# Notebook: a nanobody against a bacterial AMP-binding enzyme C-terminal domain

The target is an AMP-binding enzyme C-terminal domain-containing protein from Bacteria. The binder is a nanobody of 117 residues, numbered sequentially along the chain. Everything here is computed, structures and outcomes alike; no binder was made or tested, so all binding effects are predictions.

Target sequence: MLTDGWFHTGDIGYLDEDGFLFLVDRAKDMVLRSGENVYCAEVEAAIYEHPAVAEAAVFAVPDERHGEVVGVAVVLLPDAELTAADLQAHTRTLIAGFKVPEHVWFRDESLPRNANGKFVKRQLREDLVGTPTAV

Starting binder sequence: QVQLVESGGGLVQAGDSLRLSCAASGRTSFLNMYGWFRQAPGKERERVASIFTPLGYIDYADSVKGRFTISRDNAKRTLYLQMNTLKPEDTAVYYCAAKVGGRPTYWGQGTQVTVSS

Here is the predicted structure of the unmutated complex.
């Protein structure tokens, strides 16, 4: 049915074992990597399937070769451990390799949110791009 | 531990509206996936609506699209289901559910909704 576990409709999504369904509009929140659209929501959905992940926000990172590449800021659950390599390997089992984050930042504190509880990705990019990553 | 307590169920007539609430307590700061599920007698539990709060992703079962609205009040730690234009086939026990990503789901005890003709 689905080539990569995703629906063939204009909506991107997948179903977990309890019936939670992640459906996303073709959103403007994307990374343009070597001319390929990488929708942040697709990458985030894959990352959030990992039981160690409490918060994740995916965003574009400038790159000389590709124009942009995929980056992610991650907060782990208090008792969980996860390396960047383990997160990348997990993600590769769910989505195409070029969509897997090339830059991973682990944060000790909750990611910044606006009054509606949504992550403020502009602030994350400003704070993190250019700083050392876990990979 | 997380505790989920549903309220707002009852007996209503077809065409009526009803609003369900689900109060979350305990260690809730990491919960990021919330949903309403329902189970009619003799049937499997089915997803009604879900929300992925930090990113604002919302999904509805086809049978309730346009009639039901899921929402969450972050400050009150309360999940809502606004059910409009109720039909007899909406009769079921409605369960609040919550989880962190790939971790097991926490379930409420359920609240009965009965829609008569």
């Amino acid at each position: 049915m689905l080539t990569d576990g995703w629906f063939h409709t204009g909506d991107i999504g997948y179903l977990d074992e309890d019936g939670f369904l992640f459906l996303v509009d073709r959103a403007k929140d994307m990374v343009l990597r070597s001319g390929e659209n990488v929708y942040c929501a697709e990458v985030e959905a894959a990352i959030y399937e990992h039981p160690a992940v409490a918060e994740a926000a995916v965003f574009a990172v400038p790159d000389e070769r590709h124009g942009e590449v995929v980056g992610v800021a991650v907060v782990l659950l208090p008792d969980a451990e996860l390396t960047a390599a383990d997160l990348q390997a997990h993600t590769r089992t769910l989505i195409a390799g070029f969509k897997v984050p090339e830059h991973v930042w682990f944060r000790d504190e909750s990611l910044p949110r606006n009054a509606n509880g949504k992550f403020v990705k502009r602030q994350l990019r400003e704070d993190l791009v250019g700083t050392p990553t876990a990979v | 531990q997380v505790q989920l307590v549903e309220s707002g169920g009852g007996l209503v007539q077809a065409g009526d509206s009803l609003r369900l609430s689900c109060a979350a307590s305990g260690r809730t700061s990491f919960l990021n996936m919330y949903g309403w599920f329902r189970q009619a007698p003799g049937k499997e539990r089915e997803r009604v609506a879900s929300i992925f709060t930090p990113l604002g992703y919302i999904d509805y079962a086809d049978s309730v699209k346009g009639r039901f609205t899921i929402s969450r009040d972050n400050a009150k730690r309360t999940l809502y289901l606004q059910m409009n234009t109720l039909k007899p086939e909406d009769t079921a026990v409605y369960y609040c559910a919550a989880k962190v990503g790939g971790r097991p789901t926490y379930w409420g005890q359920g609240t009965q909704v009965t829609v008569s003709s």

The modelled site is largely nonpolar. Target strands present Trp6, Tyr14, Phe20, Leu21, Phe22 and Val24. A helix adds Ala41, Glu44 and Tyr48, and loops bring Asp18, Pro51, Leu77 and Phe119. The starting binder meets this surface with all three CDRs and a few framework residues. Each mutant below is compared with the running best, which at first is the starting design.

## 1. Tyr34 to Trp, Tyr57 to Arg

Binder Tyr34, in CDR1, only grazes target Phe20. Tyr57, in CDR2, packs on Val24 and Ala41 and hydrogen-bonds to Glu44. A change is made to the binder: both tyrosines are replaced. The predicted outcome for binding is a decline, and the running best stays. The model finds no reliable placement for either new residue. Arginine may be a poor stand-in for an aromatic ring against nonpolar Val24 and Ala41.

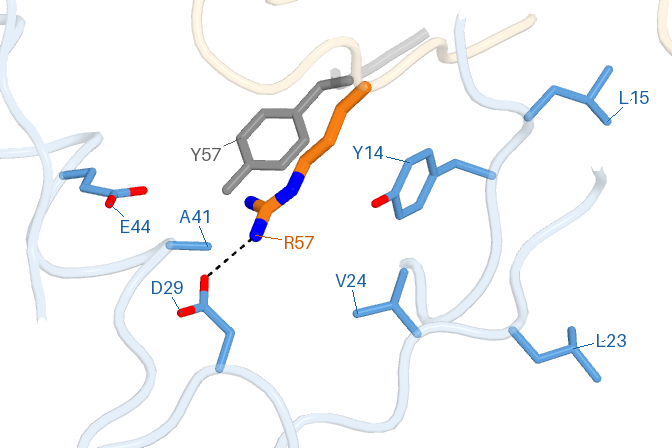
Close-up of Tyr57 to Arg, old side chain gray, new one orange and target residues blue, including Val24, Ala41 and Glu44. Dashes in these pictures mark polar contacts in a single prediction; the discussion ignores those that don't recur across predictions.

## 2. Arg27 to Trp, Pro54 to Glu

Arg27, in CDR1, brushes target Leu77's neighbor Pro78. Pro54, in CDR2, packs on Phe119 and shares a backbone-to-backbone hydrogen bond with it. The predicted grip of the double mutant loosens, so the running best is kept. Neither new side chain settles into a trustworthy position. One possible cause is glutamate's charge, which suits nonpolar Phe119 less well than proline does.

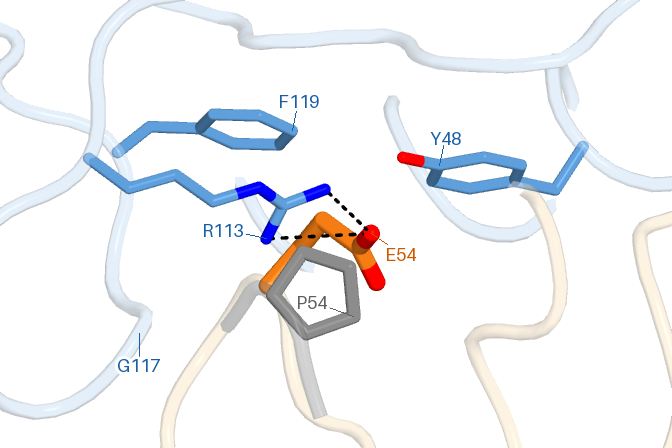
Close-up of Pro54 to Glu, with target residues Tyr48, Arg113, Gly117 and Phe119.

## 3. Leu55 to Gly

Leu55, in CDR2, packs on target Glu44 and Phe119. Leu55 to Gly — predicted call: worse. The running best is unchanged. This substitution stands alone, so the decline belongs to it. The new contacts cannot be read with confidence, but glycine has no side chain to replace leucine's nonpolar packing, which probably explains the loss.

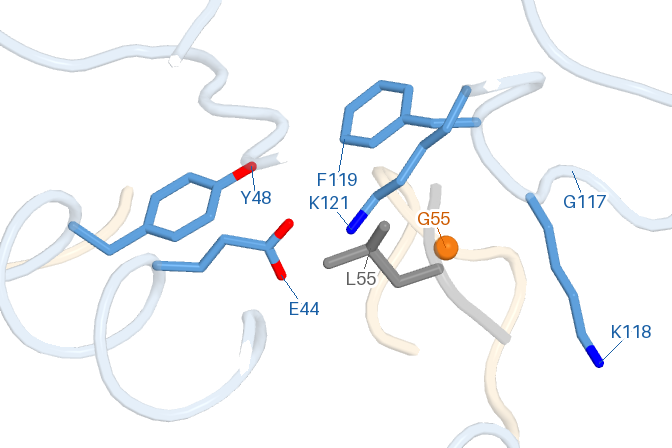
Close-up of Leu55 to Gly, with target residues including Glu44, Tyr48 and Phe119.

## 4. Asn32 to Val, Gly102 to His

Asn32, in CDR1, packs on target Tyr48, and its side chain hydrogen-bonds to the backbone of Ala54. Gly102, in CDR3, pairs backbone to backbone with Tyr48. A change is made to the binder at both positions, and the predicted outcome is a decline. The running best stands. The variant's contacts are not modelled reliably. Histidine may bring unwelcome bulk to a spot where glycine has none, though the two effects cannot be separated.

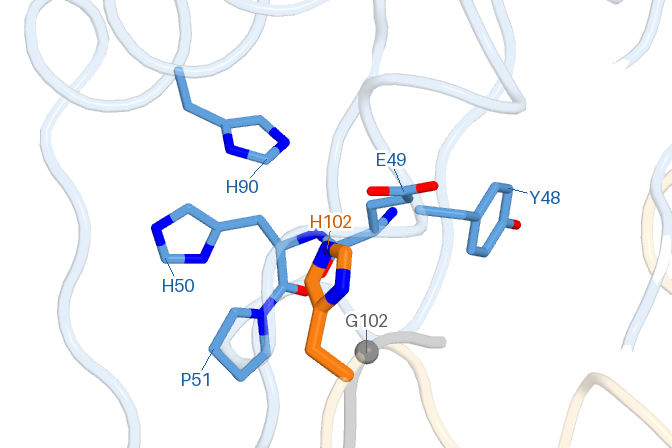
Close-up of Gly102 to His, the variant laid onto the earlier design's pose, with target residues including Tyr48, His50 and Pro51.

## 5. Met33 to Asp, Pro54 to Glu

Met33, in CDR1, packs on target Phe20 and Phe22. Pro54 holds Phe119 as before. The grip of this mutant is predicted to loosen, and the running best carries on. No dependable contacts emerge for either acid. Aspartate's negative charge is likely a bad match for two phenylalanines, but the pair shares the blame.

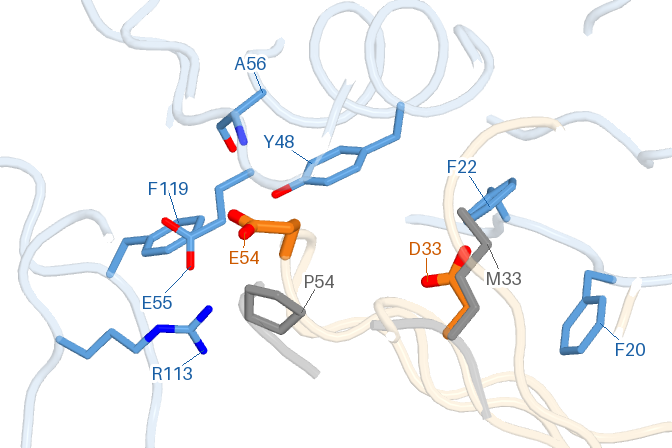
Close-up of Pro54 to Glu and Met33 to Asp, the variant laid onto the earlier design's pose, with target residues including Phe20, Phe22 and Phe119.

## 6. Ser50 to Ala, Pro54 to Gly, Asp59 to Asn

All three positions are in CDR2. Ser50 skims target Phe20 and Leu21, Pro54 packs on and pairs with Phe119, and Asp59 skims Leu21 and Leu23. Ser50 to Ala, Pro54 to Gly, Asp59 to Asn — predicted call: better, by a large margin. This mutant becomes the running best.

Ala50 now packs on Phe20 and Phe22, and Asn59 on Leu21 and Phe22. Gly54 pairs through its backbone with Gly117 and Phe119. Tyr57 gives up Ala41 and its bond to Glu44, gaining Trp6 and Phe22. Losing a hydroxyl and a charge beside this nonpolar strand may help, but the gain belongs to the trio.

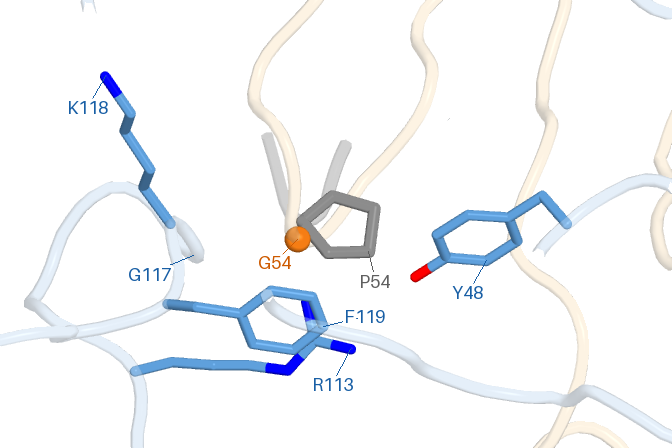
Close-up of Pro54 to Gly, with target residues including Tyr48, Arg113, Gly117 and Phe119.

## 7. Met33 to Arg, Gly54 to Pro

Met33 now packs on target Tyr14 as well as Phe20 and Phe22. Gly54 makes its backbone pairing with Gly117 and Phe119. A change is made to the binder at both sites, the second restoring the starting proline. The predicted outcome for binding is a steep decline, and the running best remains. The new contacts are unresolved. A charged arginine among three aromatic residues is a plausible cause, unproven in a double mutant.

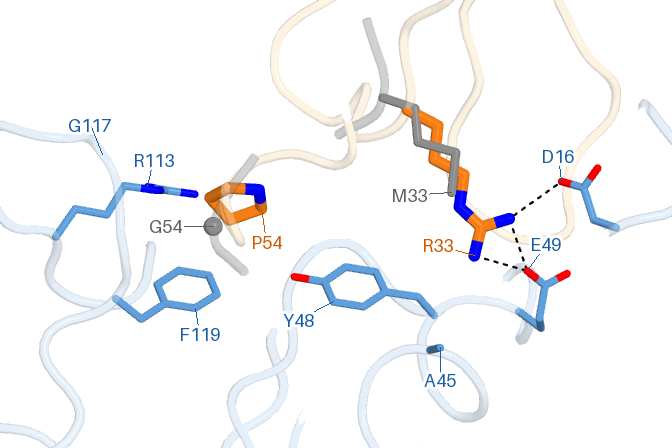
Close-up of Met33 to Arg and Gly54 to Pro, with target residues including Asp16, Tyr48, Gly117 and Phe119.

## 8. Ala50 to Tyr, Ala97 to Asn

Ala50 packs on target Phe20 and Phe22; Ala97, in CDR3, packs on Phe20. The predicted grip of the mutant loosens greatly, leaving the running best in place. The model cannot place either replacement convincingly. Tyrosine is far larger than alanine, so crowding at position 50 is a reasonable guess, with asparagine's share unknown.

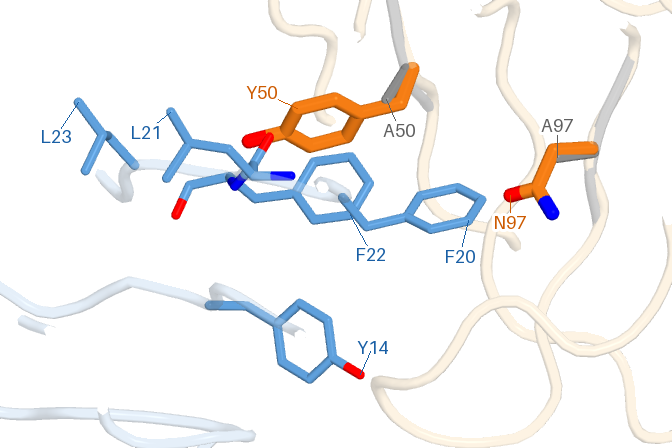
Close-up of Ala50 to Tyr and Ala97 to Asn, the variant laid onto the earlier design's pose, with target residues including Tyr14, Phe20 and Phe22.

## 9. Gly101 to Leu

Gly101, in CDR3, hydrogen-bonds through its backbone to target Tyr14. Gly101 to Leu — predicted call: far worse. The running best is untouched. As a lone substitution, it carries the whole loss in this background. Its contacts are uncertain; leucine's added bulk may not fit the loop as it currently sits.

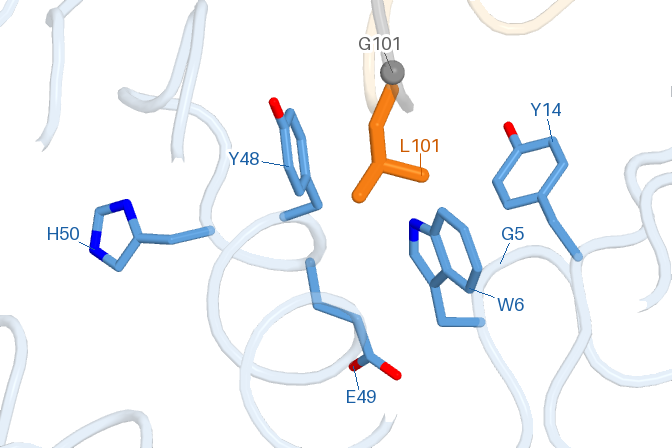
Close-up of Gly101 to Leu, the variant laid onto the earlier design's pose, with target residues including Trp6, Tyr14 and Tyr48.

## 10. Thr53 to Trp

Thr53, in CDR2, lightly touches target Arg113 and Gly117. A change is made to the binder here alone, and the predicted outcome is an improvement. The mutant becomes the running best. Trp53 packs on Arg113, Asn116 and Gly117. Its large aromatic side chain probably helps by covering more of this loop than threonine can.

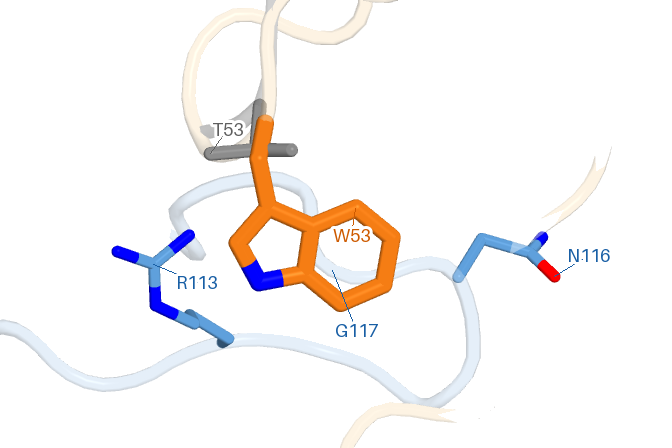
Close-up of Thr53 to Trp, with target residues Arg113, Asn116 and Gly117.

## 11. Leu55 to Ile, Arg103 to Ala

Leu55 now packs on target Tyr48 and Phe119. Arg103, in CDR3, packs on Pro51, and its side chain hydrogen-bonds to that residue's backbone. The predicted grip of the double mutant loosens sharply; the running best holds. No clear contacts replace the old ones. Alanine is too short and nonpolar to make arginine's hydrogen bond, which may be part of the cost, while isoleucine's part stays open.

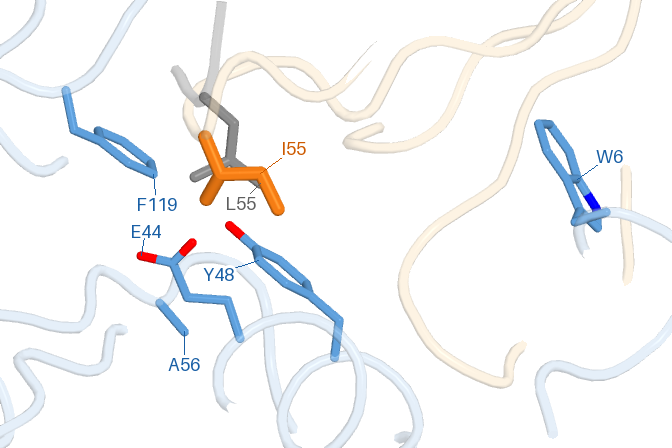
Close-up of Leu55 to Ile, with target residues including Glu44, Tyr48 and Phe119.

## 12. Arg103 to Trp

Arg103 still packs on target Pro51 and bonds to its backbone. Arg103 to Trp — predicted call: far worse. The running best does not move, and this time the loss is position 103's alone. The tryptophan has no well-defined placement in the model. Its bulk and rigidity may suit this spot poorly.

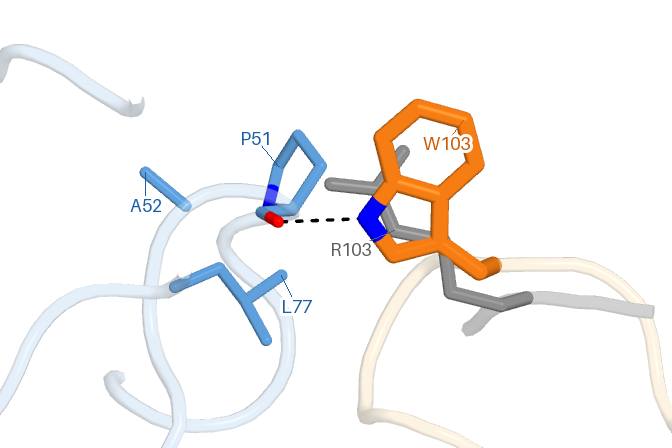
Close-up of Arg103 to Trp, with target residues Pro51, Ala52 and Leu77.

## 13. Trp53 to Val, Arg103 to Trp

Trp53 packs on target Arg113, Asn116 and Gly117; Arg103 holds Pro51 as before. A change is made to the binder at both positions, and the predicted outcome is a severe decline. The running best is retained. Here the contacts can be read: Val53 just reaches Arg113, while Trp103 keeps both the packing on Pro51 and the hydrogen bond to its backbone. Ala97 loses Phe20. These contacts do not explain so large a fall.

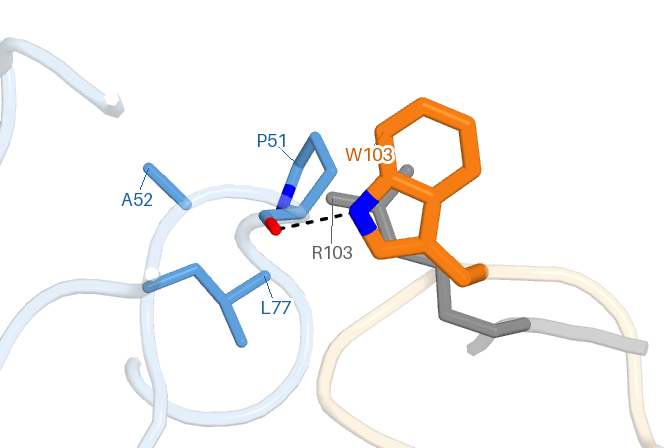
Close-up of Arg103 to Trp in this double mutant, with target residues Pro51, Ala52 and Leu77.

## 14. Trp53 to Met, Leu55 to Ile, Gly102 to Gln

Trp53 and Leu55 make the target contacts already described, and Gly102 now merely brushes Tyr14. The predicted grip of the triple mutant loosens by a large amount, so the running best persists. None of the three replacements is placed reliably. Glutamine, like histidine earlier, adds bulk at Gly102, a possible problem, but nothing isolates it.

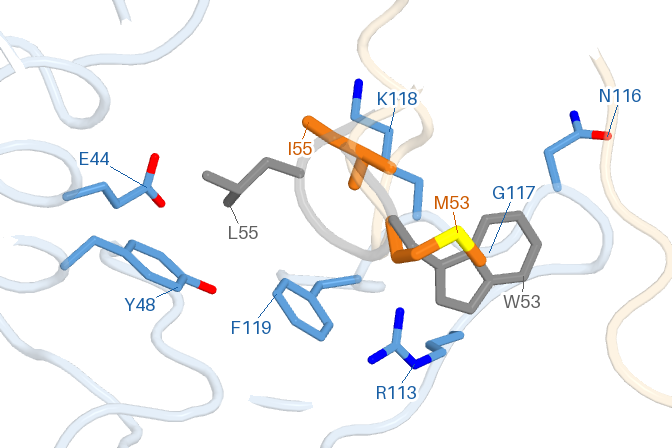
Close-up of Leu55 to Ile and Trp53 to Met, the variant laid onto the earlier design's pose, with target residues including Tyr48, Arg113 and Phe119.

## 15. Phe30 to Ile, Tyr57 to Lys

Phe30, in CDR1, packs on target Ala54, Leu77 and Pro78. Tyr57 packs on Trp6, Phe22 and Val24. Phe30 to Ile, Tyr57 to Lys — predicted call: far worse. The running best stays. The new contacts are indistinct. Lysine puts a charge where an aromatic ring met nonpolar residues, a likely contributor alongside the change at Phe30.

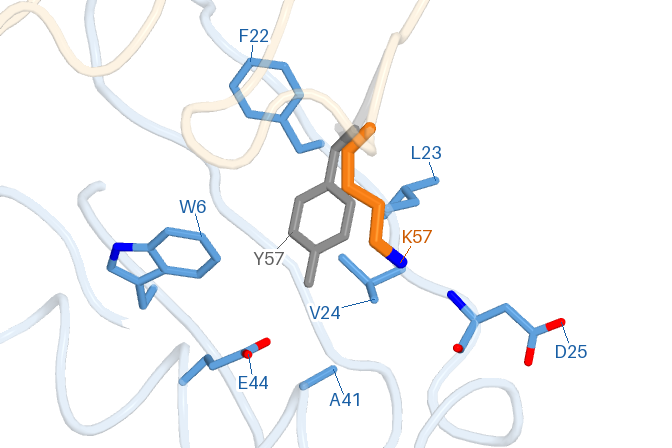
Close-up of Tyr57 to Lys, the variant laid onto the earlier design's pose, with target residues including Trp6, Phe22, Val24 and Glu44.

## 16. Val100 to Lys, Gly101 to Leu

Val100, in CDR3, packs on target Leu77, and neighboring Gly101 grazes Tyr14. A change is made to the binder at both positions. The predicted outcome for binding is an improvement, and this mutant becomes the running best.

Lys100 keeps Leu77 and adds a side-chain hydrogen bond to the backbone of Val53. Leu101 packs on Trp6 and Tyr14. Asn32 and Arg103 lose their bonds to the backbones of Ala54 and Pro51. Leucine's nonpolar contact with two aromatic residues may outweigh those losses. Leu101 alone failed in an earlier background, so the credit stays with the pair.

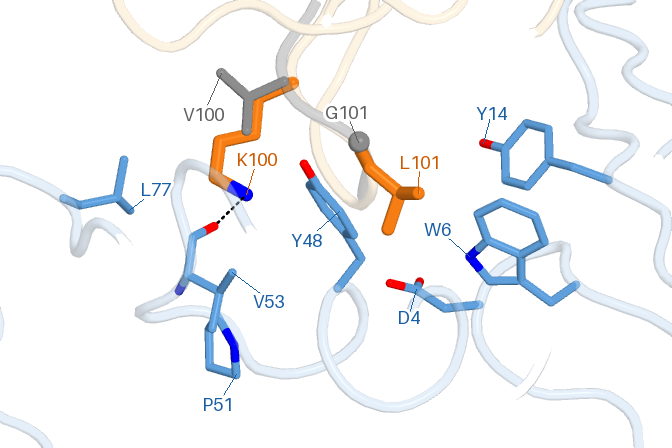
Close-up of Val100 to Lys and Gly101 to Leu, with target residues including Trp6, Tyr14, Val53 and Leu77.

## 17. Trp53 to Thr, Arg103 to Leu

Trp53 packs on target Arg113, Asn116 and Gly117. Arg103, its hydrogen bond gone, only skims Pro51 and Leu77. The predicted grip of the double mutant tightens, and it becomes the running best. Thr53, the starting residue, lightly touches Arg113 and Gly117, while Leu103 makes no lasting target contact. Contacts shrink as the prediction improves, so they do not explain the gain.

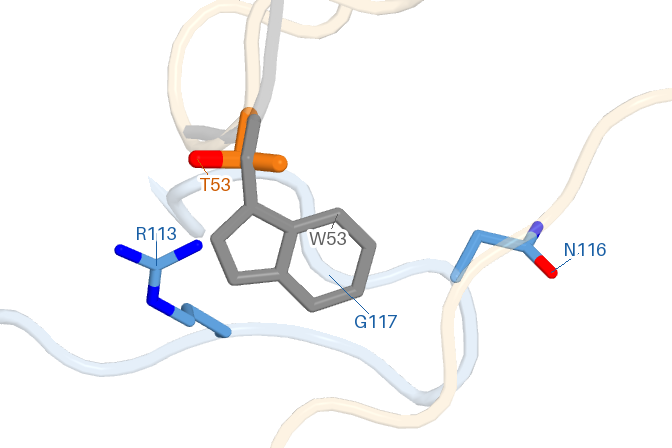
Close-up of Trp53 to Thr, with target residues Arg113, Asn116 and Gly117.

## 18. Leu55 to Gly, Ala97 to Lys

Leu55 packs on target Glu44, Tyr48 and Phe119, and Ala97 packs on Phe20. Leu55 to Gly, Ala97 to Lys — predicted call: far worse. The running best is kept. The model gives no firm view of either new residue. Glycine again removes leucine's packing, a probable part of the loss, with lysine's contribution unseparated.

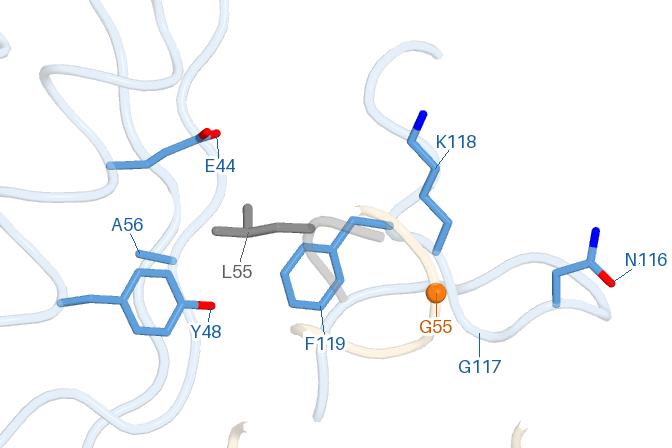
Close-up of Leu55 to Gly, the variant laid onto the earlier design's pose, with target residues including Glu44, Tyr48 and Phe119.

## The overall best

The best design is mutant 17, predicted to bind far better than the start. It differs from the start by Ser50 to Ala, Pro54 to Gly, Asp59 to Asn, Val100 to Lys, Gly101 to Leu and Arg103 to Leu.

Final binder sequence: QVQLVESGGGLVQAGDSLRLSCAASGRTSFLNMYGWFRQAPGKERERVAAIFTGLGYINYADSVKGRFTISRDNAKRTLYLQMNTLKPEDTAVYYCAAKKLGLPTYWGQGTQVTVSS

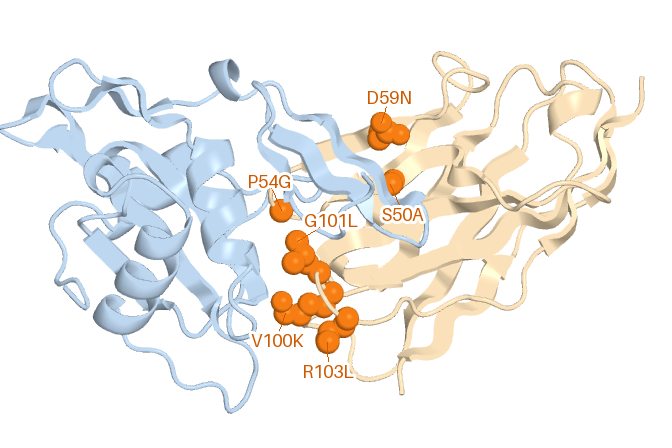
The whole final complex, target pale blue and binder pale orange, with the side chains that differ from the start as orange spheres.

## What this target wants from a binder

The predictions favor a nonpolar center facing target Phe20 and Phe22. Met33, Ala50 and Ala97 supply it. Charge at 33 or 97, and a bulky tyrosine at 50, appear only in losing mutants, though always in company.

Around that center, Leu55 is the best-supported position: glycine there loses even alone. Isoleucine also loses twice, but never by itself. Position 57 favors an aromatic residue near Trp6, Phe22 and Val24; arginine and lysine both sit in losing pairs. Phe30 is worth keeping against Leu77, on thinner evidence.

Loop positions depend more on context. Gly54 arrives with a large gain shared by three substitutions, and glutamate there is best avoided. Gly102 is safest left small. Lys100 and Leu101 work as a pair, whereas Leu101 alone fails in an earlier background. At 103, tryptophan is the clearest thing to avoid; leucine is accepted once the arginine has lost its bond. Position 53 remains unsettled: tryptophan helps alone, yet threonine returns in a later gain.

Finally, Lys99 forms a salt bridge with target Asp16, and Thr105 hydrogen-bonds to Asp18. Neither is ever varied, so keeping them is sensible caution based on modelled contacts, not a tested lesson.